# Refining a nanobody against phosphomevalonate dehydratase

The target is phosphomevalonate dehydratase from an unclassified Theionarchaea archaeon, and the chain shown may be just one domain of the enzyme.

Target sequence: MKVEGKEVLVGKAEGIAVVTEQPVNFLAAYSRNLALPWKTGRISDNRHELYGEDLRTAILVMPCCSGSTGGGVFLLEAIRKGIAPRGIVTAEVDTLLVSGAVLAEMWLEERRLPPIVECPDILSCVSTGDWIKIERECIEICSSTGD

The site combines helical surface, including Leu27, Ala28, Ser31, Arg32, Leu34, Ala35 and Phe74, with a polar loop carrying Asp45, Asn46, Arg47 and Tyr51. The binder is a 126-residue nanobody with three binding loops, CDR1, CDR2 and CDR3.

Starting binder: QVQLQESGGGLVAAGGSLRLSCAASGNIDNILTMGWYRQAPGKERELVASIAIFDITTYADSVKGRFTISRDNAKNTVYLAMASLKPEDTAVYYCAARDVYGFGKDVYNPDNWDYWGQGTQVTVSS

The predicted pose of the binder on its target:
Amino acid sequence: MKVEGKEVLVGKAEGIAVVTEQPVNFLAAYSRNLALPWKTGRISDNRHELYGEDLRTAILVMPCCSGSTGGGVFLLEAIRKGIAPRGIVTAEVDTLLVSGAVLAEMWLEERRLPPIVECPDILSCVSTGDWIKIERECIEICSSTGD
Amino acid sequence: QVQLQESGGGLVAAGGSLRLSCAASGNIDNILTMGWYRQAPGKERELVASIAIFDITTYADSVKGRFTISRDNAKNTVYLAMASLKPEDTAVYYCAARDVYGFGKDVYNPDNWDYWGQGTQVTVSS
Repeated sequence: MKVEGKEVLVGKAEGIAVVTEQPVNFLAAYSRNLALPWKTGRISDNRHELYGEDLRTAILVMPCCSGSTGGGVFLLEAIRKGIAPRGIVTAEVDTLLVSGAVLAEMWLEERRLPPIVECPDILSCVSTGDWIKIERECIEICSSTGD
Repeated sequence: QVQLQESGGGLVAAGGSLRLSCAASGNIDNILTMGWYRQAPGKERELVASIAIFDITTYADSVKGRFTISRDNAKNTVYLAMASLKPEDTAVYYCAARDVYGFGKDVYNPDNWDYWGQGTQVTVSS
């Protein structure tokens, strides 16, 4: 199955979908791990249903961001440290997510940035465990039963 | 929940130094900002210093240049190094911690802090 979204951060990635209907606060999700000397991709937000999940090899599928405007900076730093999701598909984008994406493109010299795509209907199209391939605005979804 | 345990208070002569410690334990993954408040007899509780993620600090004007807040994230402990102590620094010093969901709220407002220690007395003799 193929759907189109709007590019927020241009990139190409594929991986196992991790789907949440709970808004993601990137400040809460990553700031503790970024303050520690060891690196883990585990979500540190103990109020989120994804608490403890390691998303470094996953495509995160979420409804929107929540939290303060500082969340974009924390997503940027997670990308820089290699602990962010492999890609993100969000039903809604906000200024927090856009600011993080813009700063990543401007300040990170690594050209293999994780794609971020806005796709309003994505939560009705994907289940956790599906394989997702992102190439620019195109999102290809393969169910775990082998499409 | 979160528990905060202060230590290091006591009696010190004016011009002296003390180092307070506060260890956080319990469900601390969402605790990103810690700080110190103090309350002198007959006065309101006031911010002394706070430290947030990436060691971003705030100090009350009355302690700038004399007090230093720091933390050890591996030990979940915050420190207040107090130097050039004055009699007016005499107070009960409270450790406080704030949930990440309160990020960006005014640190000078005690109502924006979610967890409090029991306090440690600092007395500066003239």

Residues are numbered sequentially along each chain, not by an antibody scheme. A script chooses the replacements, and each variant is compared with its parent, the best design so far. All structures and changes in binding are computed, and none has been confirmed by measurement.

## 1. Position 100

True or false: with phenylalanine in place of the binder's Val100, the variant is predicted to bind less tightly than the parent.

True, far less tightly. In the parent, this CDR3 valine rests against the target's Leu27 and Ala28, whereas the variant finds no convincing binding position. A ring is probably too bulky for a spot so close to the helix. Valine stays.

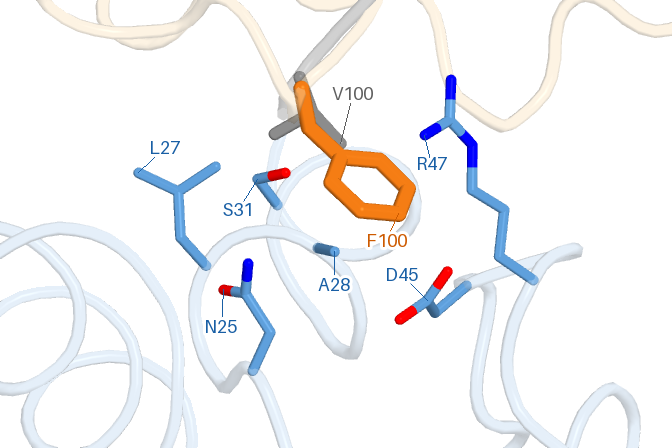
Phenylalanine (orange, new) in place of Val100 (gray, old), overlaid on the parent's pose near target Leu27 and Ala28 (blue). The close-ups each come from a single predicted structure, whose polar contacts are dashed; the text goes by what most predictions agree on, which may be fewer bonds.

## 2. Position 32

What does tyrosine in place of the binder's Leu32 do to the interaction?

It tightens the predicted interaction. The CDR1 leucine touches target Ser31 and Arg32; tyrosine keeps Ser31 and trades Arg32 for Phe74. Its longer, flat side chain may cover this part of the surface better. The variant becomes the parent.

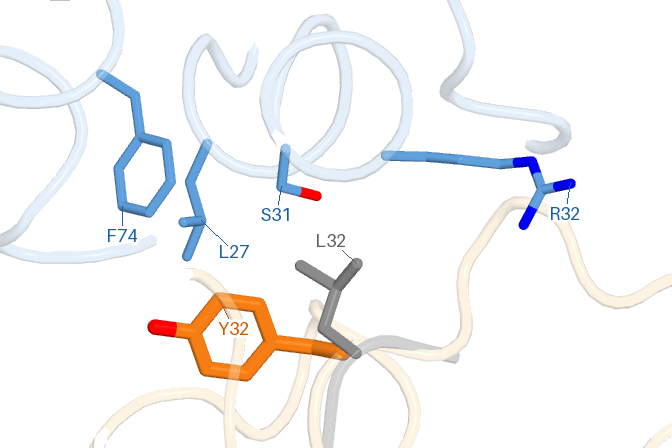
Tyrosine in place of Leu32, with target Leu27, Ser31, Arg32 and Phe74.

## 3. Position 53

Does alanine in place of the binder's Ile53 disrupt association?

Yes, predicted association suffers badly. This CDR2 isoleucine nestles among target Ser31, Ala35 and Phe74, and without it the complex cannot be modelled reliably. Alanine's lone methyl group probably leaves a gap in a largely nonpolar patch, so isoleucine is kept.

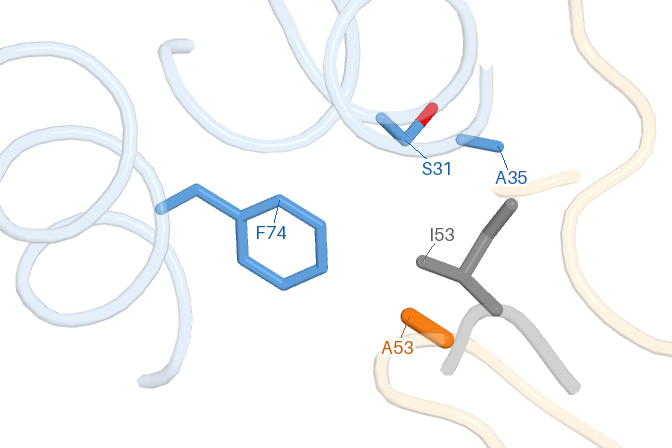
Alanine in place of Ile53, with target Ser31, Ala35 and Phe74.

## 4. Positions 99 and 101

Do alanine in place of the binder's Asp99 and serine in place of Tyr101 together reduce affinity?

Yes, predicted affinity drops sharply. In the parent's CDR3, Asp99 forms a salt bridge with target Arg47, while Tyr101 lies against Ala28, Asp45 and Arg47 and hydrogen-bonds to Asp45. The variant, lacking both the charge and the ring, has no dependable binding mode and is dropped. This pair alone cannot apportion the blame.

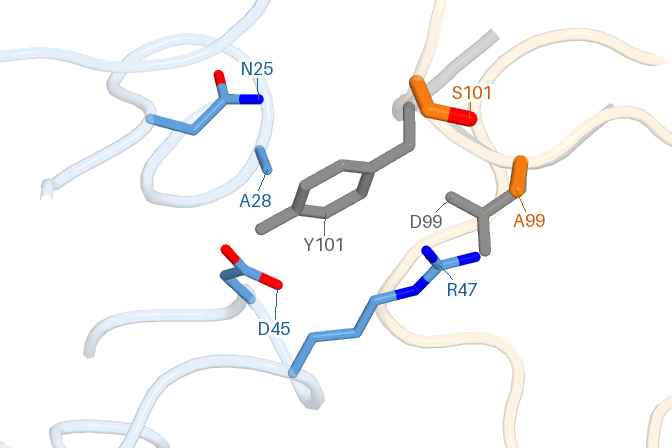
Alanine and serine in place of Asp99 and Tyr101, overlaid on the parent's pose near target Ala28, Asp45 and Arg47.

## 5. Position 101

Does the binder bind better with only serine in place of its Tyr101?

No, it is predicted to bind far worse. Even with Asp99 present, no clear complex emerges, so this replacement suffices to explain the previous result. Serine has a hydroxyl, but presumably cannot carry it out to target Asp45 or cover Ala28 and Arg47. Tyrosine stays.

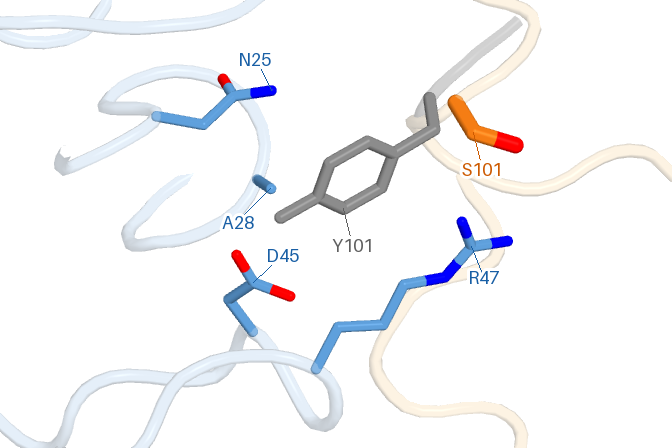
Serine in place of Tyr101, overlaid on the parent's pose near target Ala28, Asp45 and Arg47.

## 6. Position 29

True or false: tyrosine in place of the binder's Asp29 makes predicted binding less tight.

True, and by a wide margin. The CDR1 aspartate fits against target Arg32 and Tyr51, making a salt bridge to the first and a hydrogen bond to the second. Tyrosine is larger and uncharged, which probably explains why the variant's placement becomes uncertain. The parent stands.

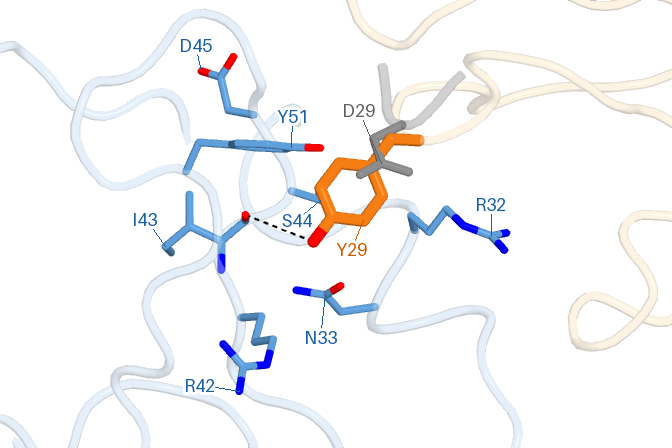
Tyrosine in place of Asp29, with target residues including Arg32, Asp45 and Tyr51.

## 7. Position 101

What does tryptophan in place of the binder's Tyr101 do to the interaction?

It greatly loosens the predicted interaction, leaving no trustworthy arrangement of the two chains. Aromatic character alone is apparently not enough: tryptophan is wider and lacks the hydroxyl that tyrosine offers target Asp45. It is not carried forward.

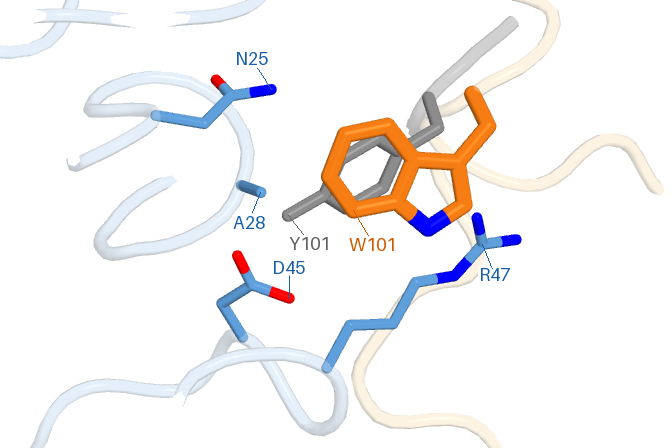
Tryptophan in place of Tyr101, overlaid on the parent's pose near target Ala28, Asp45 and Arg47.

## 8. Position 54

Does leucine in place of the binder's Phe54 disrupt association?

Yes, severely, according to the prediction. The CDR2 phenylalanine leans on target Leu34 and Phe74, while the leucine variant fails to settle convincingly. Both side chains are hydrophobic, which suggests that this patch needs the ring's size and flat face. Phenylalanine remains.

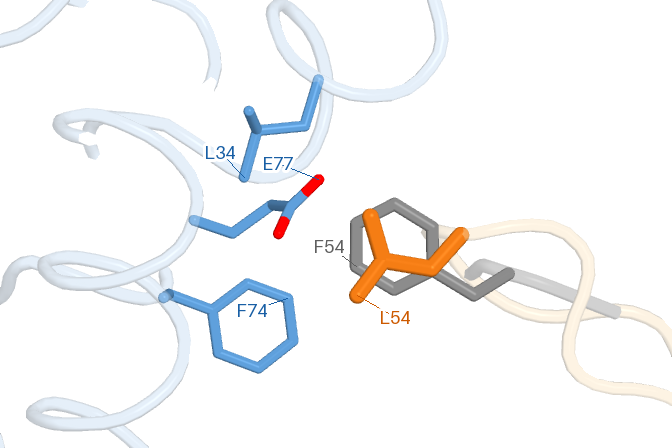
Leucine in place of Phe54, with target Leu34, Phe74 and Glu77.

## 9. Position 56

Does threonine in place of the binder's Ile56 reduce affinity?

No, it raises predicted affinity. Neither side chain keeps steady contact with the target from this CDR2 position, though the binder's Ile28 picks up contact with target Arg32. A more polar residue may suit the loop, but the contacts give no direct explanation. Threonine is carried forward.

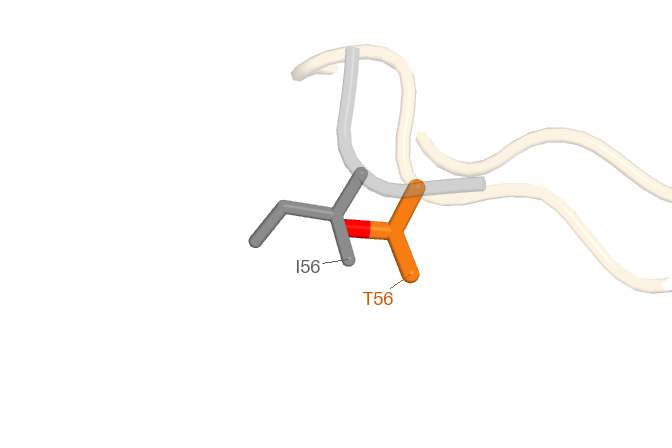
Threonine in place of Ile56, with no target residue close enough to draw.

## 10. Position 102

Does the binder bind better with asparagine in place of its Gly102?

No, predicted binding is about the same. Neither residue engages the target consistently from this CDR3 position. Elsewhere, the binder's Ile28 loses touch with target Arg32, and its Tyr32 with target Leu27, at no evident cost. The parent keeps glycine.

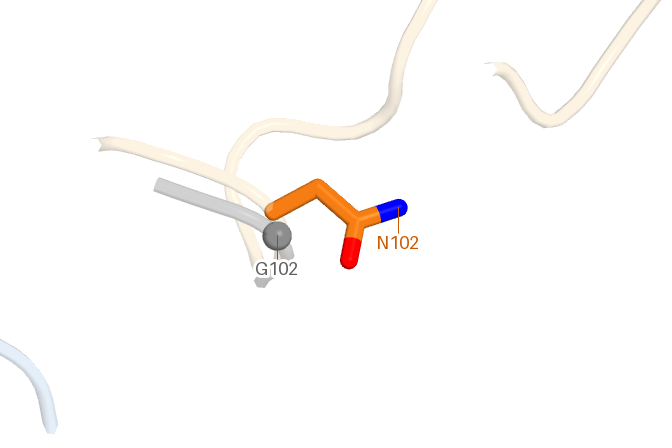
Asparagine in place of Gly102, with no target residue within drawing range.

## 11. Positions 30 and 101

True or false: isoleucine in place of the binder's Asn30, with lysine in place of Tyr101, makes predicted binding less tight.

True, much less tight. Asn30, in CDR1, hydrogen-bonds to target Asp45 and Asn46, including the latter's backbone, which an isoleucine side chain cannot do. Lysine could in principle pair with Asp45, but it removes the ring and brings positive charge near Arg47. Either change could explain the lack of a credible complex, and neither is kept.

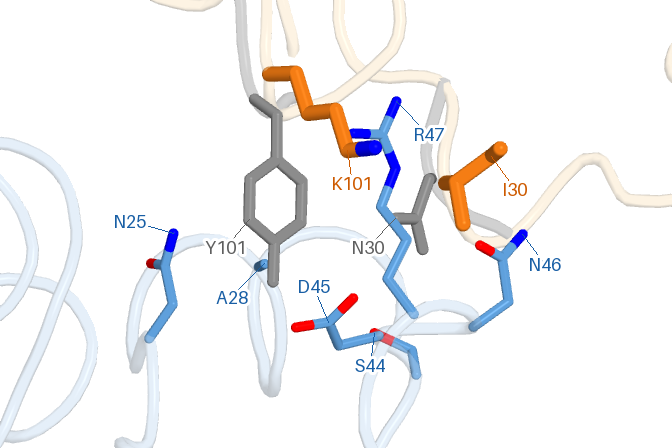
Isoleucine and lysine in place of Asn30 and Tyr101, overlaid on the parent's pose near target Asp45, Asn46 and Arg47.

## 12. Position 98

What does methionine in place of the binder's Arg98 do to the interaction?

It tightens the modelled interaction. Neither residue has a lasting target contact from the base of CDR3, and the binder even loses two elsewhere: Ile28 with target Arg32, and Phe103 with target Ser68. The contacts do not explain the gain, though shedding positive charge might help near a site with two arginines. This variant is the new parent.

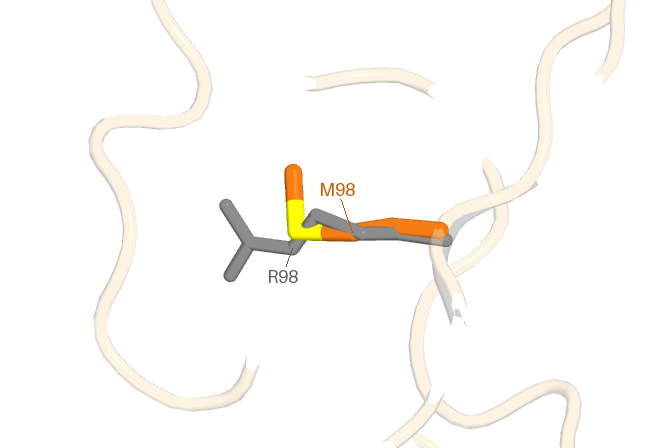
Methionine in place of Arg98, with no target residue near enough to show.

## 13. Position 29

Does isoleucine in place of the binder's Asp29 disrupt association?

Yes, predicted association is strongly disrupted, with no well-defined complex. Isoleucine can neither pair with target Arg32 nor hydrogen-bond to Tyr51. It is smaller than tyrosine yet fares badly too, pointing to the lost carboxylate as the likely common cause. Aspartate stays.

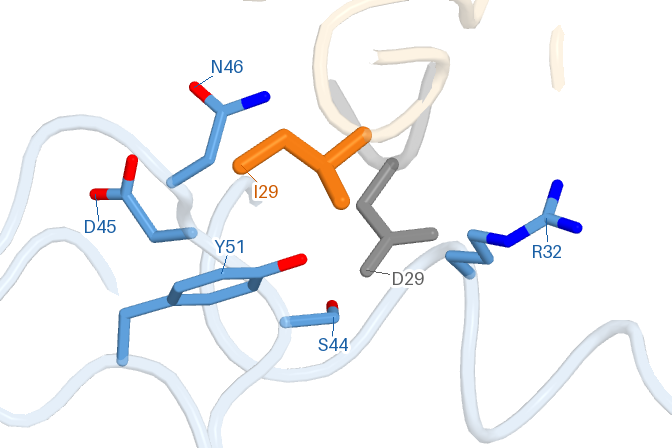
Isoleucine in place of Asp29, overlaid on the parent's pose near target Arg32 and Tyr51.

## 14. Positions 52 and 57

Do aspartate in place of the binder's Ala52 and alanine in place of Thr57 together reduce affinity?

No, they raise predicted affinity. Neither CDR2 position holds a steady target contact before or after, but the binder's framework Asn73 regains a hydrogen bond to the backbone of target Ala35, one the starting design also makes. A subtle shift in seating may be responsible. Both replacements are carried forward, with no way to divide the credit.

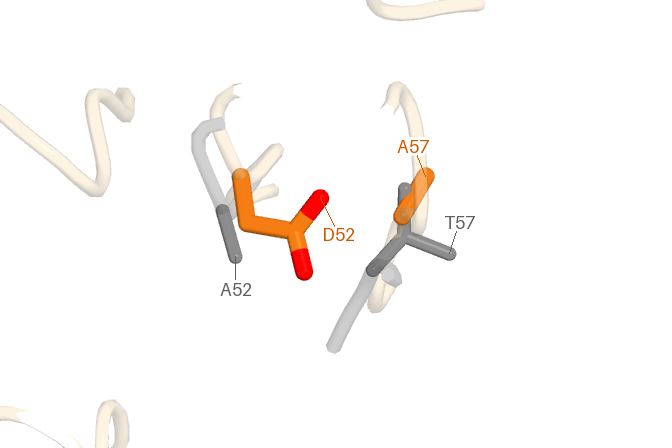
Aspartate and alanine in place of Ala52 and Thr57, with no target residue close enough to draw.

## 15. Positions 99 and 103

Does the binder bind better with threonine in place of both its Asp99 and its Phe103?

No, it is expected to bind far worse. Threonine cannot reproduce Asp99's salt bridge to target Arg47, and it offers target Leu27 much less nonpolar surface than Phe103 does. Either CDR3 loss could be why the modelled binding position becomes unreliable. The parent is unchanged.

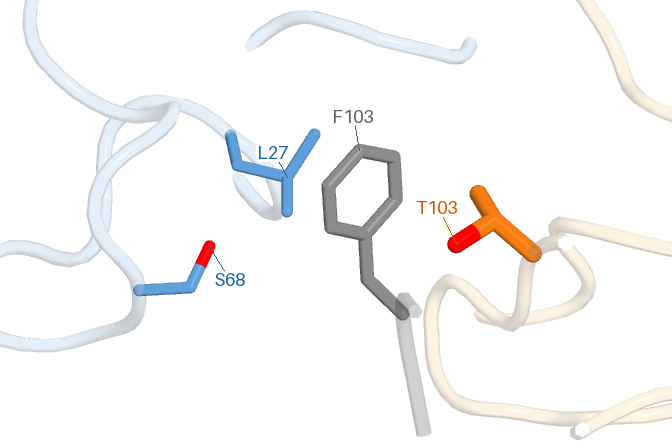
Threonine in place of Phe103, overlaid on the parent's pose near target Leu27 and Ser68.

## 16. Position 32

True or false: isoleucine in place of the binder's Tyr32 makes predicted binding less tight.

True. In the current parent, tyrosine rests on target Ser31, whereas isoleucine meets Leu27 instead. The binder's Phe54 also loses target Leu34 and Ala35, and its Asn73 loses the hydrogen bond to Ala35. The ring may help seat these other parts of the binder, and it is retained.

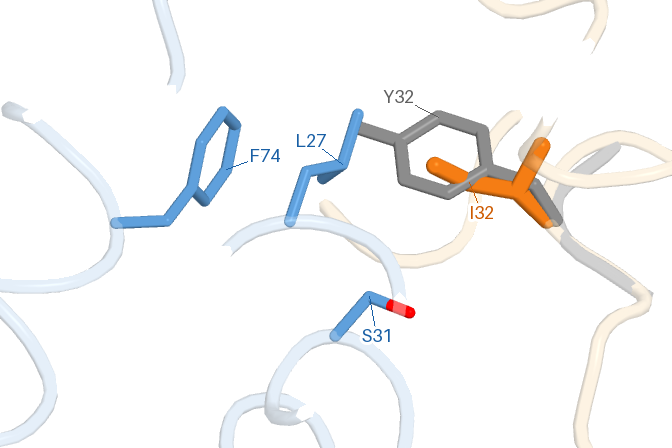
Isoleucine in place of Tyr32, with target Leu27, Ser31 and Phe74.

## 17. Position 101

What does glycine in place of the binder's Tyr101 do to the interaction?

It loosens the predicted interaction drastically, and no secure fit is found. Glycine has no side chain to lay against target Ala28, Asp45 and Arg47, and it may make CDR3 floppier. As with serine and tryptophan, the likely problem is losing tyrosine's combination of shape and hydroxyl. The parent stands.

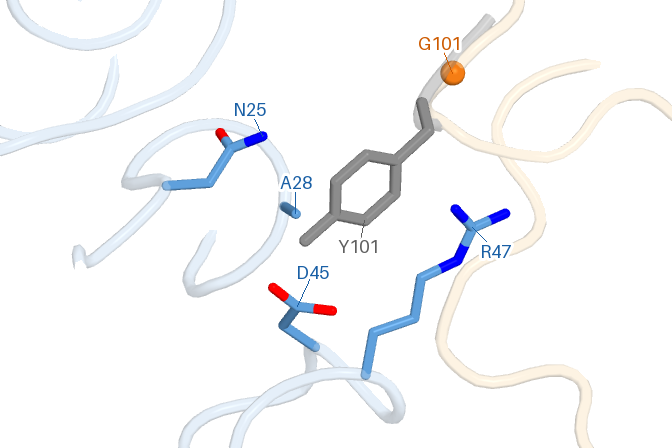
Glycine in place of Tyr101, overlaid on the parent's pose near target Ala28, Asp45 and Arg47.

## 18. Position 32

Does asparagine in place of the binder's Tyr32 disrupt association?

Yes, predicted association weakens. Asparagine only grazes target Ser31, and the binder's Asn27 loses its packing against target Asn46. With leucine, isoleucine and asparagine all trailing tyrosine, a large ring seems to matter more than polarity or hydrophobicity alone. Tyrosine stays.

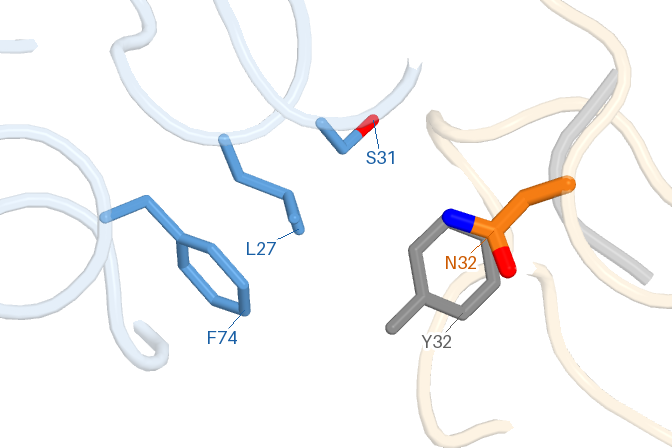
Asparagine in place of Tyr32, with target Leu27, Ser31 and Phe74.

## What this target wants

The best design is variant 14, which carries Tyr32, Asp52, Thr56, Ala57 and Met98. It is predicted to bind far better than the starting nanobody, and its interface is modelled with confidence.

Final binder: QVQLQESGGGLVAAGGSLRLSCAASGNIDNIYTMGWYRQAPGKERELVASIDIFDTATYADSVKGRFTISRDNAKNTVYLAMASLKPEDTAVYYCAAMDVYGFGKDVYNPDNWDYWGQGTQVTVSS

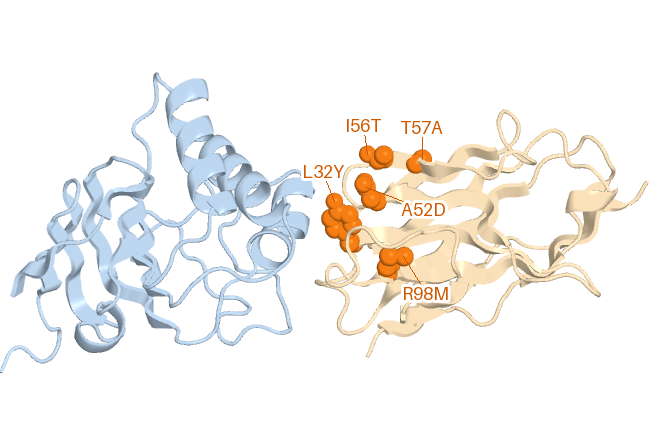
The final complex, with the target pale blue, the binder pale orange and side chains that differ from the start as orange spheres.

On the polar side of the site, the predictions favor closely matched partners. The binder's Asp29 supplies a carboxylate for target Arg32 and Tyr51, and its Tyr101 supplies a ring and hydroxyl for target Ala28, Asp45 and Arg47. The binder's Asn30 bonds to target Asp45 and Asn46, and its Asp99 to target Arg47, though both are changed only in pairs. Further hydrogen bonds come from the binder's Asn27, Asn73 and Asn76, which go untested.

On the helical surface, the predictions favor the right shape: a compact valine at binder position 100, isoleucine's bulk at 53, and aromatic rings at 32 and 54. The binder's Phe103 covers target Leu27, though its contribution is not isolated. Positions without steady contact, such as 56, 98 and the pair 52 and 57, offer room for gains that are harder to explain.

The predictions argue against removing the charge at binder position 29, enlarging 100, shrinking 53, giving up the rings at 32 and 54, or replacing Tyr101, even with another aromatic residue such as tryptophan.